The starting design is a 77-residue minibinder with three helices, set against a largely helical surface of LfgN from Enterovibrio. Every structure and binding outcome here is a computational prediction, with nothing measured.

Target sequence: MAPNATQLIQYFLQTVSHDIKHYEQLLDLLKRQRVLYVSFDAVALQENLAAQQPLLNTLKTSSRQRQDCLKQLGLEDSNRGVSRLQNALPSALKKKAMVQWDSLQRLVEQCQQYNNDNGQVSASFHEMISGVIKPAADIYHEQP

Starting design: SELKKLFEKMKEVALSVITEELKKEGEESAKGFEDLLNKIENGEGGEEDLEEAKQKFEEALKVLEIALKLYNFFSGN

Structure prediction before any mutation:
């Protein structure tokens, strides 16, 4: 039996609540990753990245599920569509849903900033090591 | 030495993105590797020390490739 509008809205809100917790965990890992570049501990970095992977997979899945909920409700996949979903809620629940959505958006932005900074360091390190530690010299000469 | 210069450039980049308090913690954690590189630069190290230092950079390279895949995954791929 296909989910009704109430079930879709309840599911959407549930993923928001769960994703706040998942993004908090991810943010902690991204902050720790930043320190690990100075420590030069490849094992610790690998363990940190291994812990990030299931969180990223979960967050991608829940984001797709929210997009699908909005689509089935006939709403835009946008902040406007989310606002229209929230407007269908009783006043007390609407207020809670708005606060949770705002919290999620702030966590997403924080994680994006840390991820961007970490990605730039990873790319710089990769380039610098590759220029000095020359297994790429054999590959370079064989590639054309 | 070329490995010591590599380490110093990497350290400079990493330190540009963390706070002063965490800089000290990270530098203390890296001291063992830095001591190895100083030993090599000062001519006090043997062939085994050079291989150990190269191995650590090679391990770092493999892990950084994983980091870049996750970075791209999170960034919308």
């Amino acid at each position: 039996m296909a989910p009704n509008a109430t079930q879709l809205i309840q599911y959407f809100l549930q993923t928001v609540s769960h994703d706040i917790k998942h993004y908090e965990q991810l943010l902690d890992l991204l902050k720790r990753q930043r320190v690990l570049y100075v420590s030069f501990d490849a094992v610790a970095l690998q363990e940190n990245l291994a812990a990030q992977q299931p969180l990223l997979n979960t967050l991608k899945t829940s984001s797709r599920q929210r997009q699908d909920c909005l689509k089935q409700l006939g709403l835009e996949d946008s902040n406007r569509g989310v606002s229209r979903l929230q407007n269908a809620l009783p006043s007390a629940l609407k207020k809670k849903a708005m606060v949770q959505w705002d919290s999620l958006q702030r966590l997403v932005e924080q994680c994006q900033q840390y991820n961007n900074d970490n990605g730039q360091v990873s790319a710089s390190f990769h380039e610098m090591i590759s220029g000095v530690i020359k297994p790429a010299a054999d590959i370079y000469h064989e590639q054309p | 030495s070329e490995l010591k210069k590599l380490f110093e450039k990497m350290k400079e980049v990493a330190l540009s993105v963390i706070t002063e308090e965490l800089k000290k913690e990270g530098e203390e954690s890296a001291k063992g590797f830095e001591d190895l590189l100083n030993k090599i630069e000062n001519g006090e190290g043997g062939e085994e020390d050079l291989e150990e230092a190269k191995q650590k950079f090679e391990e770092a390279l493999k892990v950084l490739e994983i980091a870049l895949k996750l970075y791209n995954f999170f960034s919308g791929n």

The binder's first helix covers a hydrophobic target patch that includes Phe40, Phe125, Met128 and Ile129. Its second helix meets target Val35, Ser39 and Phe40, while its third runs from target Ile133 past His126 to Asn115. Each mutant is built on the working design, the best so far, and compared with it.

## Ala30Leu + Ala67Tyr

Binder Ala30 touches target Ser39, and Ala67 touches target Leu49. Is this mutant worth pursuing?

Result: No, predicted binding is far worse. Leu30 meets target Val38, and Tyr67 reaches target Gln33, Leu49, Asn118 and Ser122, but binder Val13 and Ala14 lose contacts. The added bulk may push the first helix out of place.

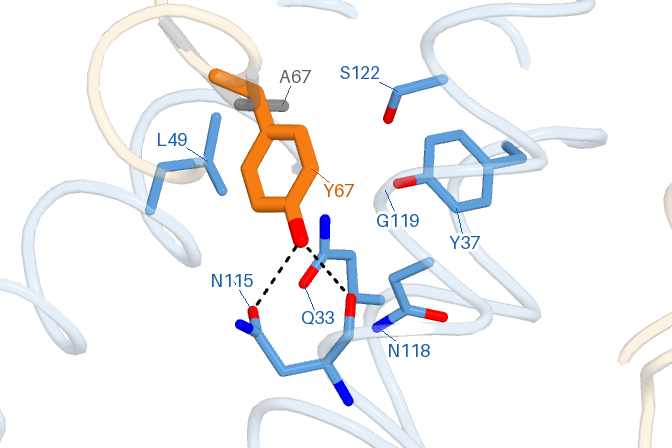
Ala67Tyr near target Gln33, Leu49 and Ser122, with the old side chain gray, the new one orange and target residues blue. In every panel, a dashed line is a polar contact in that particular model; the discussion ignores those that don't recur across predictions.

## Leu70Tyr + Phe73Ile

Near the binder's C-terminus, Leu70 lies against target Leu49 and Gln53, and Phe73 against target Leu56 and Lys60. Are these edits tolerated without loss of affinity?

Result: No, predicted affinity drops. Tyr70 keeps only Leu49, and Ile73 merely grazes Gln53. Uncovering the hydrophobic Leu56 is one plausible cost.

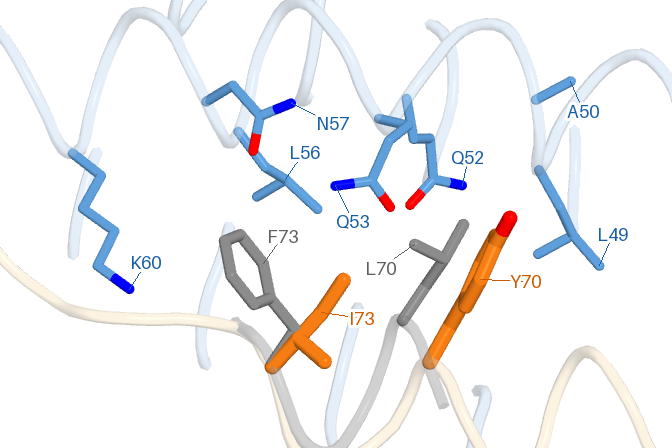
Leu70Tyr + Phe73Ile beside target Leu49, Gln53, Leu56 and Lys60.

## Leu61Ala + Leu64Phe

In the third helix, Leu61 touches target His126 and Ile129, while Leu64 touches target Ser122, Phe125 and His126. Does this mutant bind worse than the working design?

Result: Yes, it is predicted to. Ala61 keeps only Ile129. Phe64 spreads to target Tyr37 and Leu45, while binder Ala14 loses Tyr37, so the ring may be competing with the first helix for room.

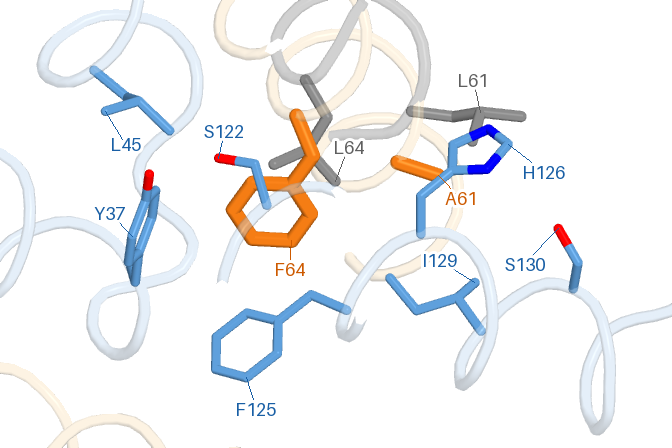
Leu61Ala + Leu64Phe near target Tyr37, Phe125, His126 and Ile129.

## Leu22Gln + Tyr71Trp

Leu22, in the second helix, rests on target Val35, and Tyr71, in the third, on target Asn115 and Gly119. Are these edits bad news for binding?

Result: No, they are good news: predicted binding improves, and both join the working design. Gln22 still touches Val35, while Trp71 adds target Asn116 and Gln120. Glycine leaves an open spot on a helix, and the broad indole may cover the area around Gly119 better, though either edit could contribute.

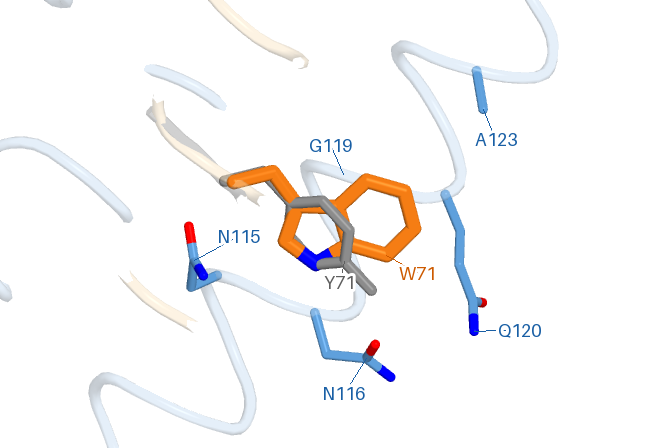
Tyr71Trp beside target Asn115, Asn116, Gly119 and Gln120.

## Val13Pro + Lys54Ile

Val13, in the first helix, contacts target Val121 and Phe125, while binder Lys54 only brushes target Ile133. How do these edits affect binding?

Result: Very negatively, according to the prediction. Pro13 makes a backbone hydrogen bond to target Arg34 but loses valine's contacts, and Ile54 remains peripheral. Proline probably distorts the helix, as neighbouring Ala14 also leaves target Tyr37 and Val38.

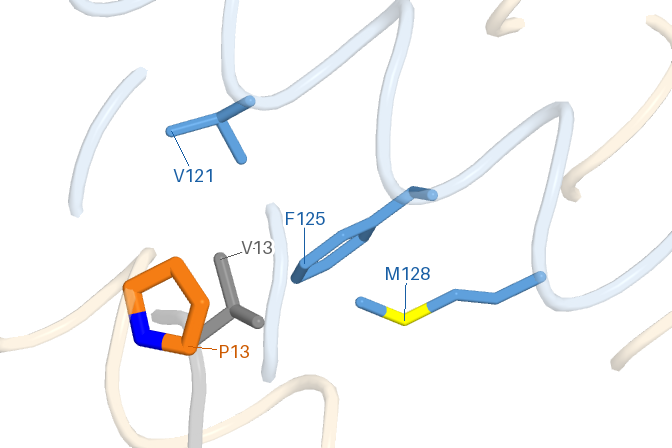
Val13Pro near target Val121, Phe125 and Met128.

## Ser29Tyr + Phe33Tyr

On the second helix, Ser29 meets target Ser39 and Phe33 meets target Phe40. Would this mutant lose grip?

Result: Yes, its predicted grip loosens sharply. Both tyrosines keep the same partners, so the contacts do not explain the loss.

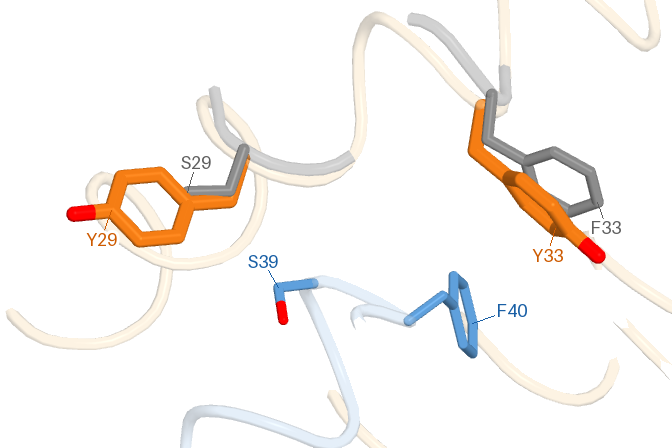
Ser29Tyr + Phe33Tyr beside target Ser39 and Phe40.

## Met10Phe + Trp71Ser

Binder Met10 nestles among target Phe40, Phe125, Met128 and Ile129, and Trp71 covers the surface around target Gly119. Is this mutant worth pursuing?

Result: No, it is predicted to bind worse. Phe10 gains target Tyr37 but loses Met128 and Ile129, while Ser71 trades broad coverage for hydrogen bonds to target Asn115. Those bonds may not repay the lost packing.

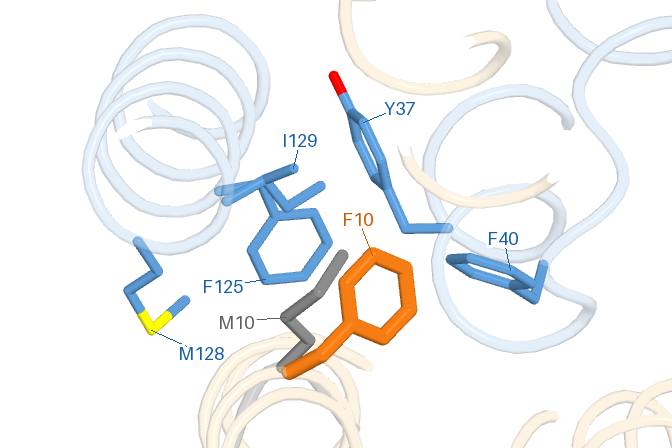
Met10Phe among target Tyr37, Phe40, Phe125, Met128 and Ile129.

## Met10Tyr + Trp71Thr

The same binder residues change: Met10 in the target's hydrophobic patch, and Trp71 over target Gly119. Is this pair tolerated?

Result: Yes, predicted affinity is about unchanged, and the working design stays. Tyr10 keeps target Phe40, Phe125 and Ile129 and hydrogen-bonds to the backbone of target Tyr37. Thr71 touches Gly119 and makes a backbone hydrogen bond to target Asn115. Combining polar bonds with retained packing may make up for the missing indole.

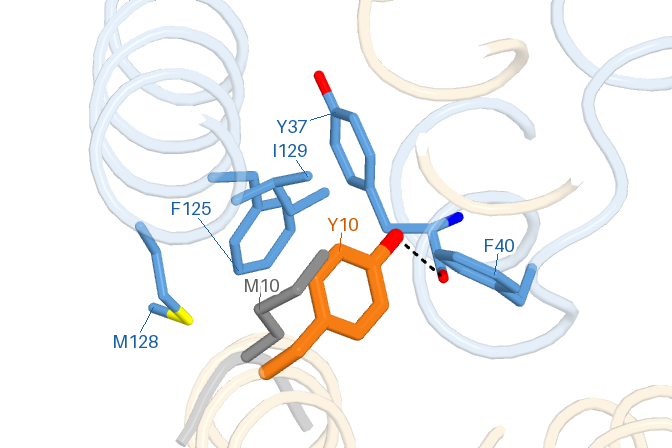
Met10Tyr among target Tyr37, Phe40, Phe125 and Ile129.

## Lys9Tyr + Glu65Ser

Binder Lys9 hardly reaches target Met128, and Glu65 hydrogen-bonds to target His126. Is this mutant a weaker binder than the working design?

Result: Yes, it is predicted to be weaker. Tyr9 settles against Met128 and Ser65 still bonds to His126. Binder Val13 loses target Val121, but the contacts offer no clear explanation.

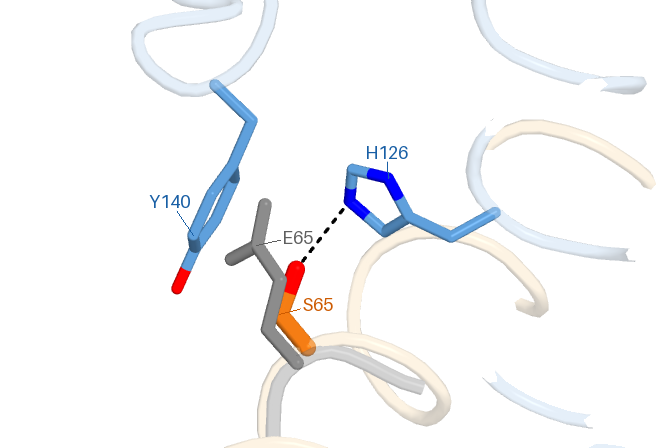
Glu65Ser near target His126 and Tyr140.

## Leu15Met + Leu61Ala

Binder Leu15 touches target Val38, and Leu61 spans target His126 and Ile129. Are these edits bad news?

Result: Neither good nor bad in the prediction, and neither is kept. Met15 holds Val38, and Ala61 holds only Ile129. Leucine seems dispensable at 61, which points to Leu64Phe as the likelier problem in the earlier pairing.

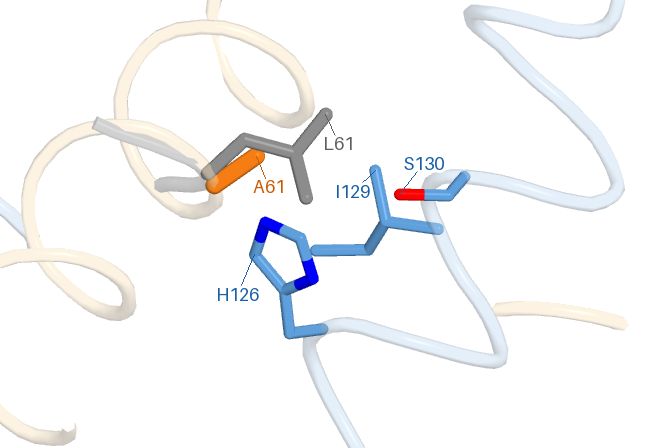
Leu61Ala beside target His126, Ile129 and Ser130.

## Leu64Val + Ala67Gly

Binder Leu64 sits against target Ser122, Phe125 and His126, with Ala67 a turn away on target Leu49. What is the impact on binding?

Result: Negative, the prediction suggests. Val64 keeps the same partners, while Gly67 almost loses Leu49. Both new residues favor helices less than the old ones, so the third helix may be less stable as well as less snug.

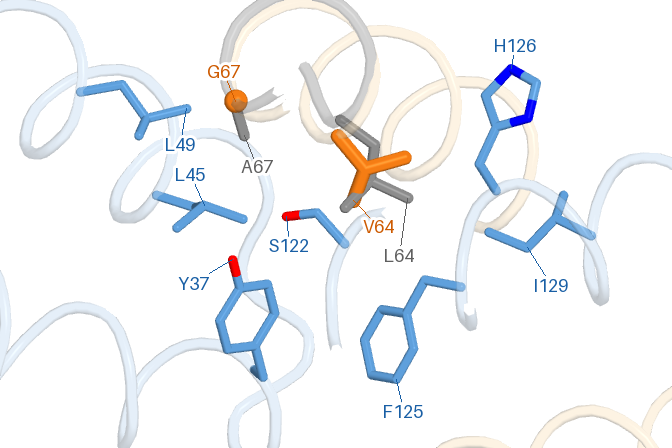
Leu64Val + Ala67Gly near target Leu49, Ser122, Phe125 and His126.

## Phe57Tyr + Phe74Gln

Binder Phe57 contacts target Phe40, Ile129 and Ile133, and Phe74 contacts target Leu26, Leu56, Cys111, Gln112 and Asn115. Would these edits loosen the grip?

Result: No, the modelled grip is about the same, and the working design stays. Tyr57 preserves its ring contacts. Gln74 keeps Leu56 and hydrogen-bonds to Asn115, which may offset its reduced packing.

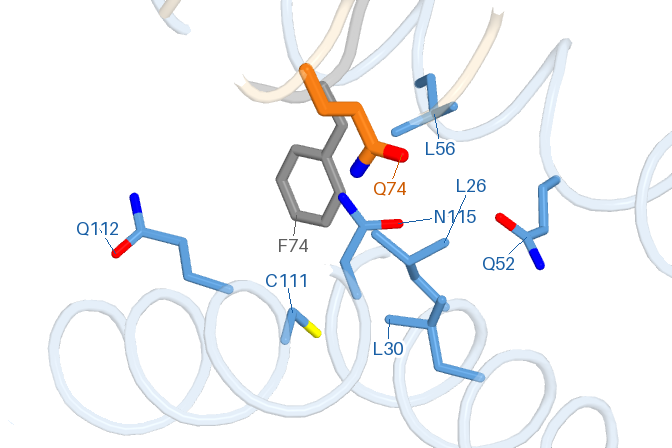
Phe74Gln near target Leu26, Leu56, Cys111 and Asn115.

## Val13Ala + Phe57Ser

Binder Val13 lies on target Val121 and Phe125, and Phe57 on target Phe40, Ile129 and Ile133. Is this mutant worth taking further?

Result: No, predicted binding is far worse. The binder cannot be placed reliably, so its new contacts are unknown. Shrinking hydrophobic side chains on two helices at once probably removes too much support.

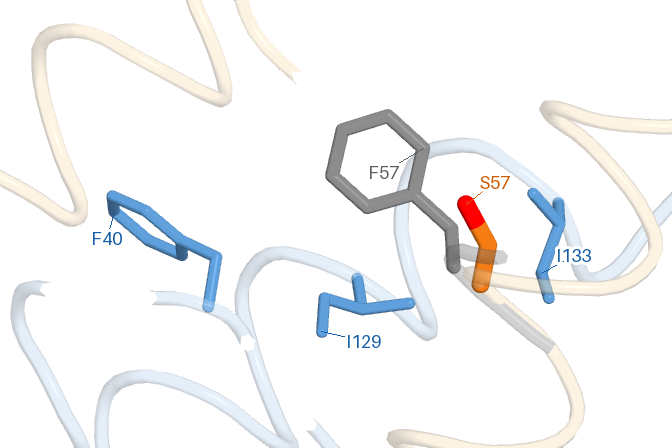
Phe57Ser with target Phe40, Ile129 and Ile133.

## Leu61Met + Leu68Asn

Binder Leu61 touches target His126 and Ile129, and Leu68 fits against target Ser122, Ala123 and His126. Does affinity survive these edits?

Result: No, the predicted loss is large. Met61 keeps its partners and adds target Ser130, but Asn68 makes only glancing contact. A polar amide is probably a poor substitute for leucine on this shallow surface.

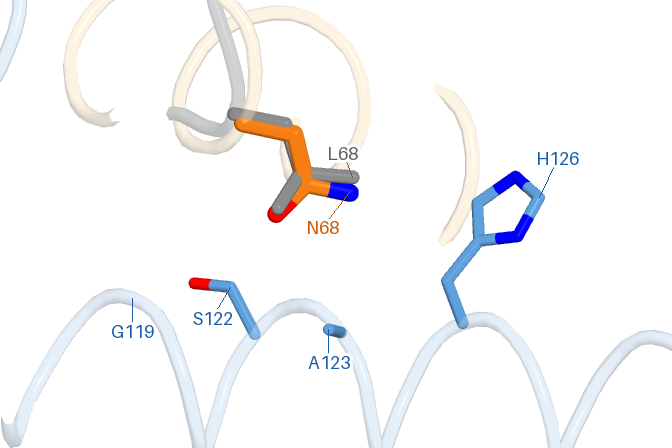
Leu68Asn near target Gly119, Ser122, Ala123 and His126.

## Leu64Val + Leu68Glu

These binder leucines sit a turn apart, sharing target Ser122 and His126. Does the mutant bind worse than the working design?

Result: Yes, computed binding is worse. Both positions keep their partners, and Glu68 even hydrogen-bonds to His126. Partly burying a charge may cost more than that bond returns, though Leu64Val could also be responsible.

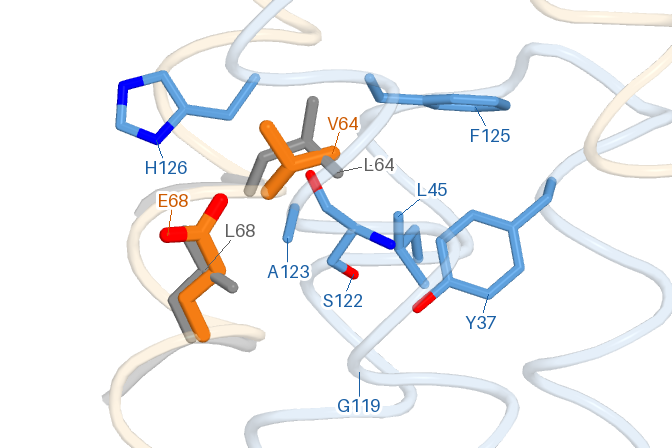
Leu64Val + Leu68Glu beside target Ser122, Ala123, Phe125 and His126.

## Ala30Gln + Leu68Tyr

Binder Ala30 touches target Ser39, and Leu68 touches target Ser122, Ala123 and His126. Is enlarging both bad news?

Result: Yes, very bad news for predicted binding. Gln30 still meets Ser39, but Tyr68 finds no consistent partner. The ring may not fit where leucine does, and extra bulk at 30 may also hurt.

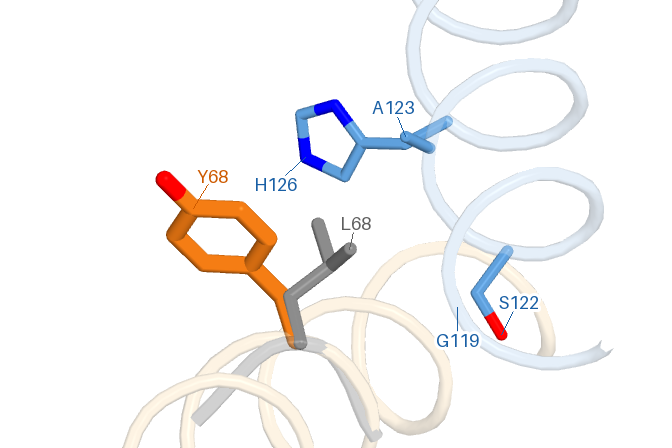
Leu68Tyr with target Gly119, Ser122, Ala123 and His126.

## Ile18Ala + Leu61Tyr

Ile18, in a binder loop, contacts target Arg34, Val35 and Val38, while Leu61 contacts target His126 and Ile129. How does binding respond?

Result: Positively, in the prediction, and both edits enter the working design. Tyr61 keeps leucine's partners, hydrogen-bonds to His126 and extends to target Ser130 and Pro135. Ala18 makes little contact, but binder Gln22 now bonds to the backbone of target Lys31. Tyrosine's reach and a resettled loop may both help, even as binder Glu65 loses its bond to His126.

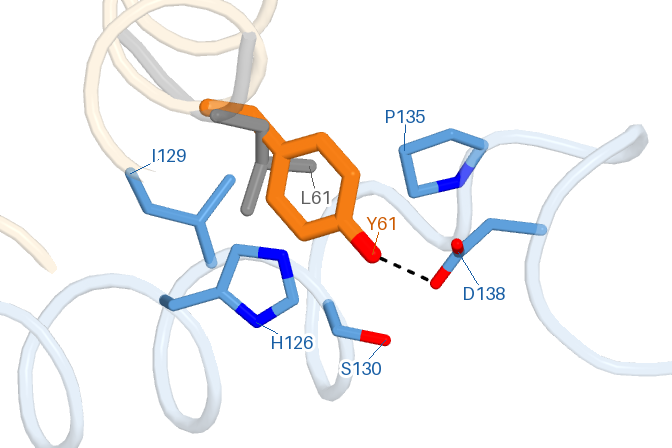
Leu61Tyr beside target His126, Ile129, Ser130 and Pro135.

## Met10Ala + Trp71Tyr

Binder Met10 contacts target Phe40, Phe125, Met128 and Ile129, and Trp71 covers target Asn115, Gly119 and Gln120. Would this mutant lose grip?

Result: Yes, its grip is expected to loosen. Ala10 reaches only Phe125, and Tyr71 gives up Gln120. Reduced coverage at either site could explain it.

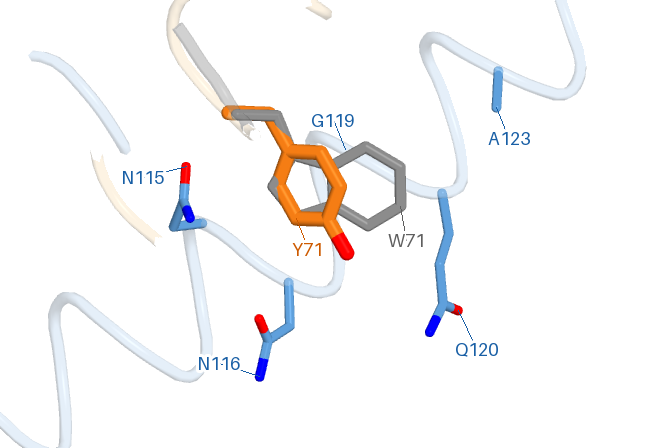
Trp71Tyr near target Asn115, Gly119 and Gln120.

## Phe33Met + Glu58Ala

Binder Phe33 leans on target Phe40, and Glu58 on target Ile133. Is this mutant worth pursuing?

Result: Not for binding, which is predicted to stay about the same, so neither edit is kept. Met33 still meets Phe40, while Ala58 has no lasting contact. Methionine seems an adequate hydrophobic stand-in, and the glutamate appears to contribute little.

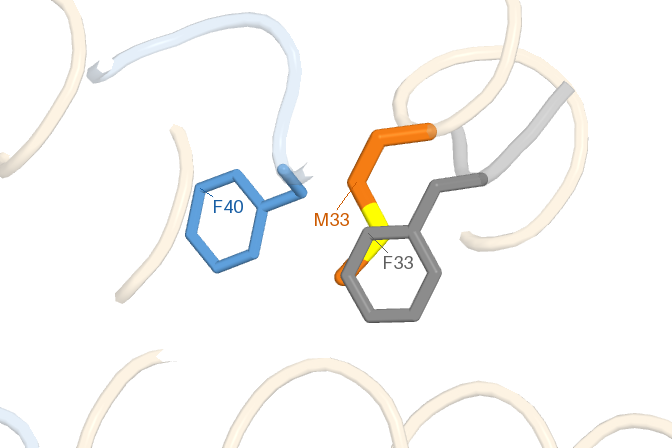
Phe33Met beside target Phe40.

## What LfgN wants from a binder

The best design overall carries Ile18Ala + Leu22Gln + Leu61Tyr + Tyr71Trp. It is predicted to bind far better than the start, with a confidently modelled interface.

Final design: SELKKLFEKMKEVALSVATEEQKKEGEESAKGFEDLLNKIENGEGGEEDLEEAKQKFEEAYKVLEIALKLWNFFSGN

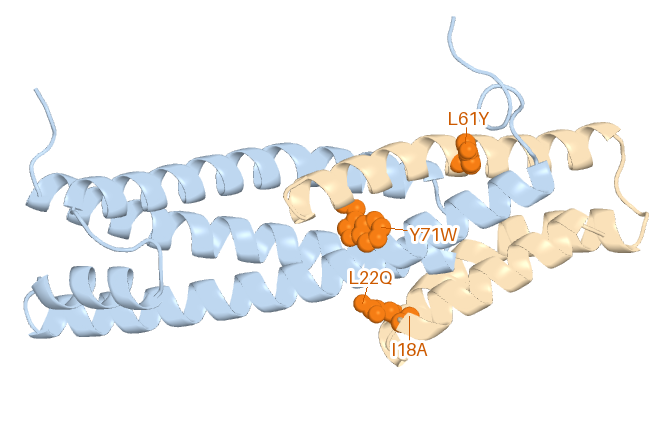
The final complex, with the target pale blue, the binder pale orange and side chains that differ from the start as orange spheres.

Because the edits come in pairs, preferences at single positions are inferences. The predictions favor a hydrophobic center, with binder Met10, Val13, Phe57 and Leu64 covering the target around Phe40, Phe125 and Ile129. Tyrosine appears acceptable at 10 or 57, where it preserves most of that packing.

On either side of this center, they favor large aromatics with a polar group: binder Tyr61 by target His126, and Trp71 over target Gly119, accompanied by binder Ala18 and Gln22. Between the two rings, the preferred binder residues remain the helix-friendly Leu64, Ala67 and Leu68. There is more freedom at binder positions 15, 33, 58 and 74, each of which accepts a substitution with little predicted change.

The predictions argue against proline in the binder's first helix, extra bulk at 29, 30 or 67, polar or aromatic replacements for Leu68, and stripping down the hydrophobic center. They favor new hydrogen bonds mainly where the surrounding packing survives and no charge has to be buried.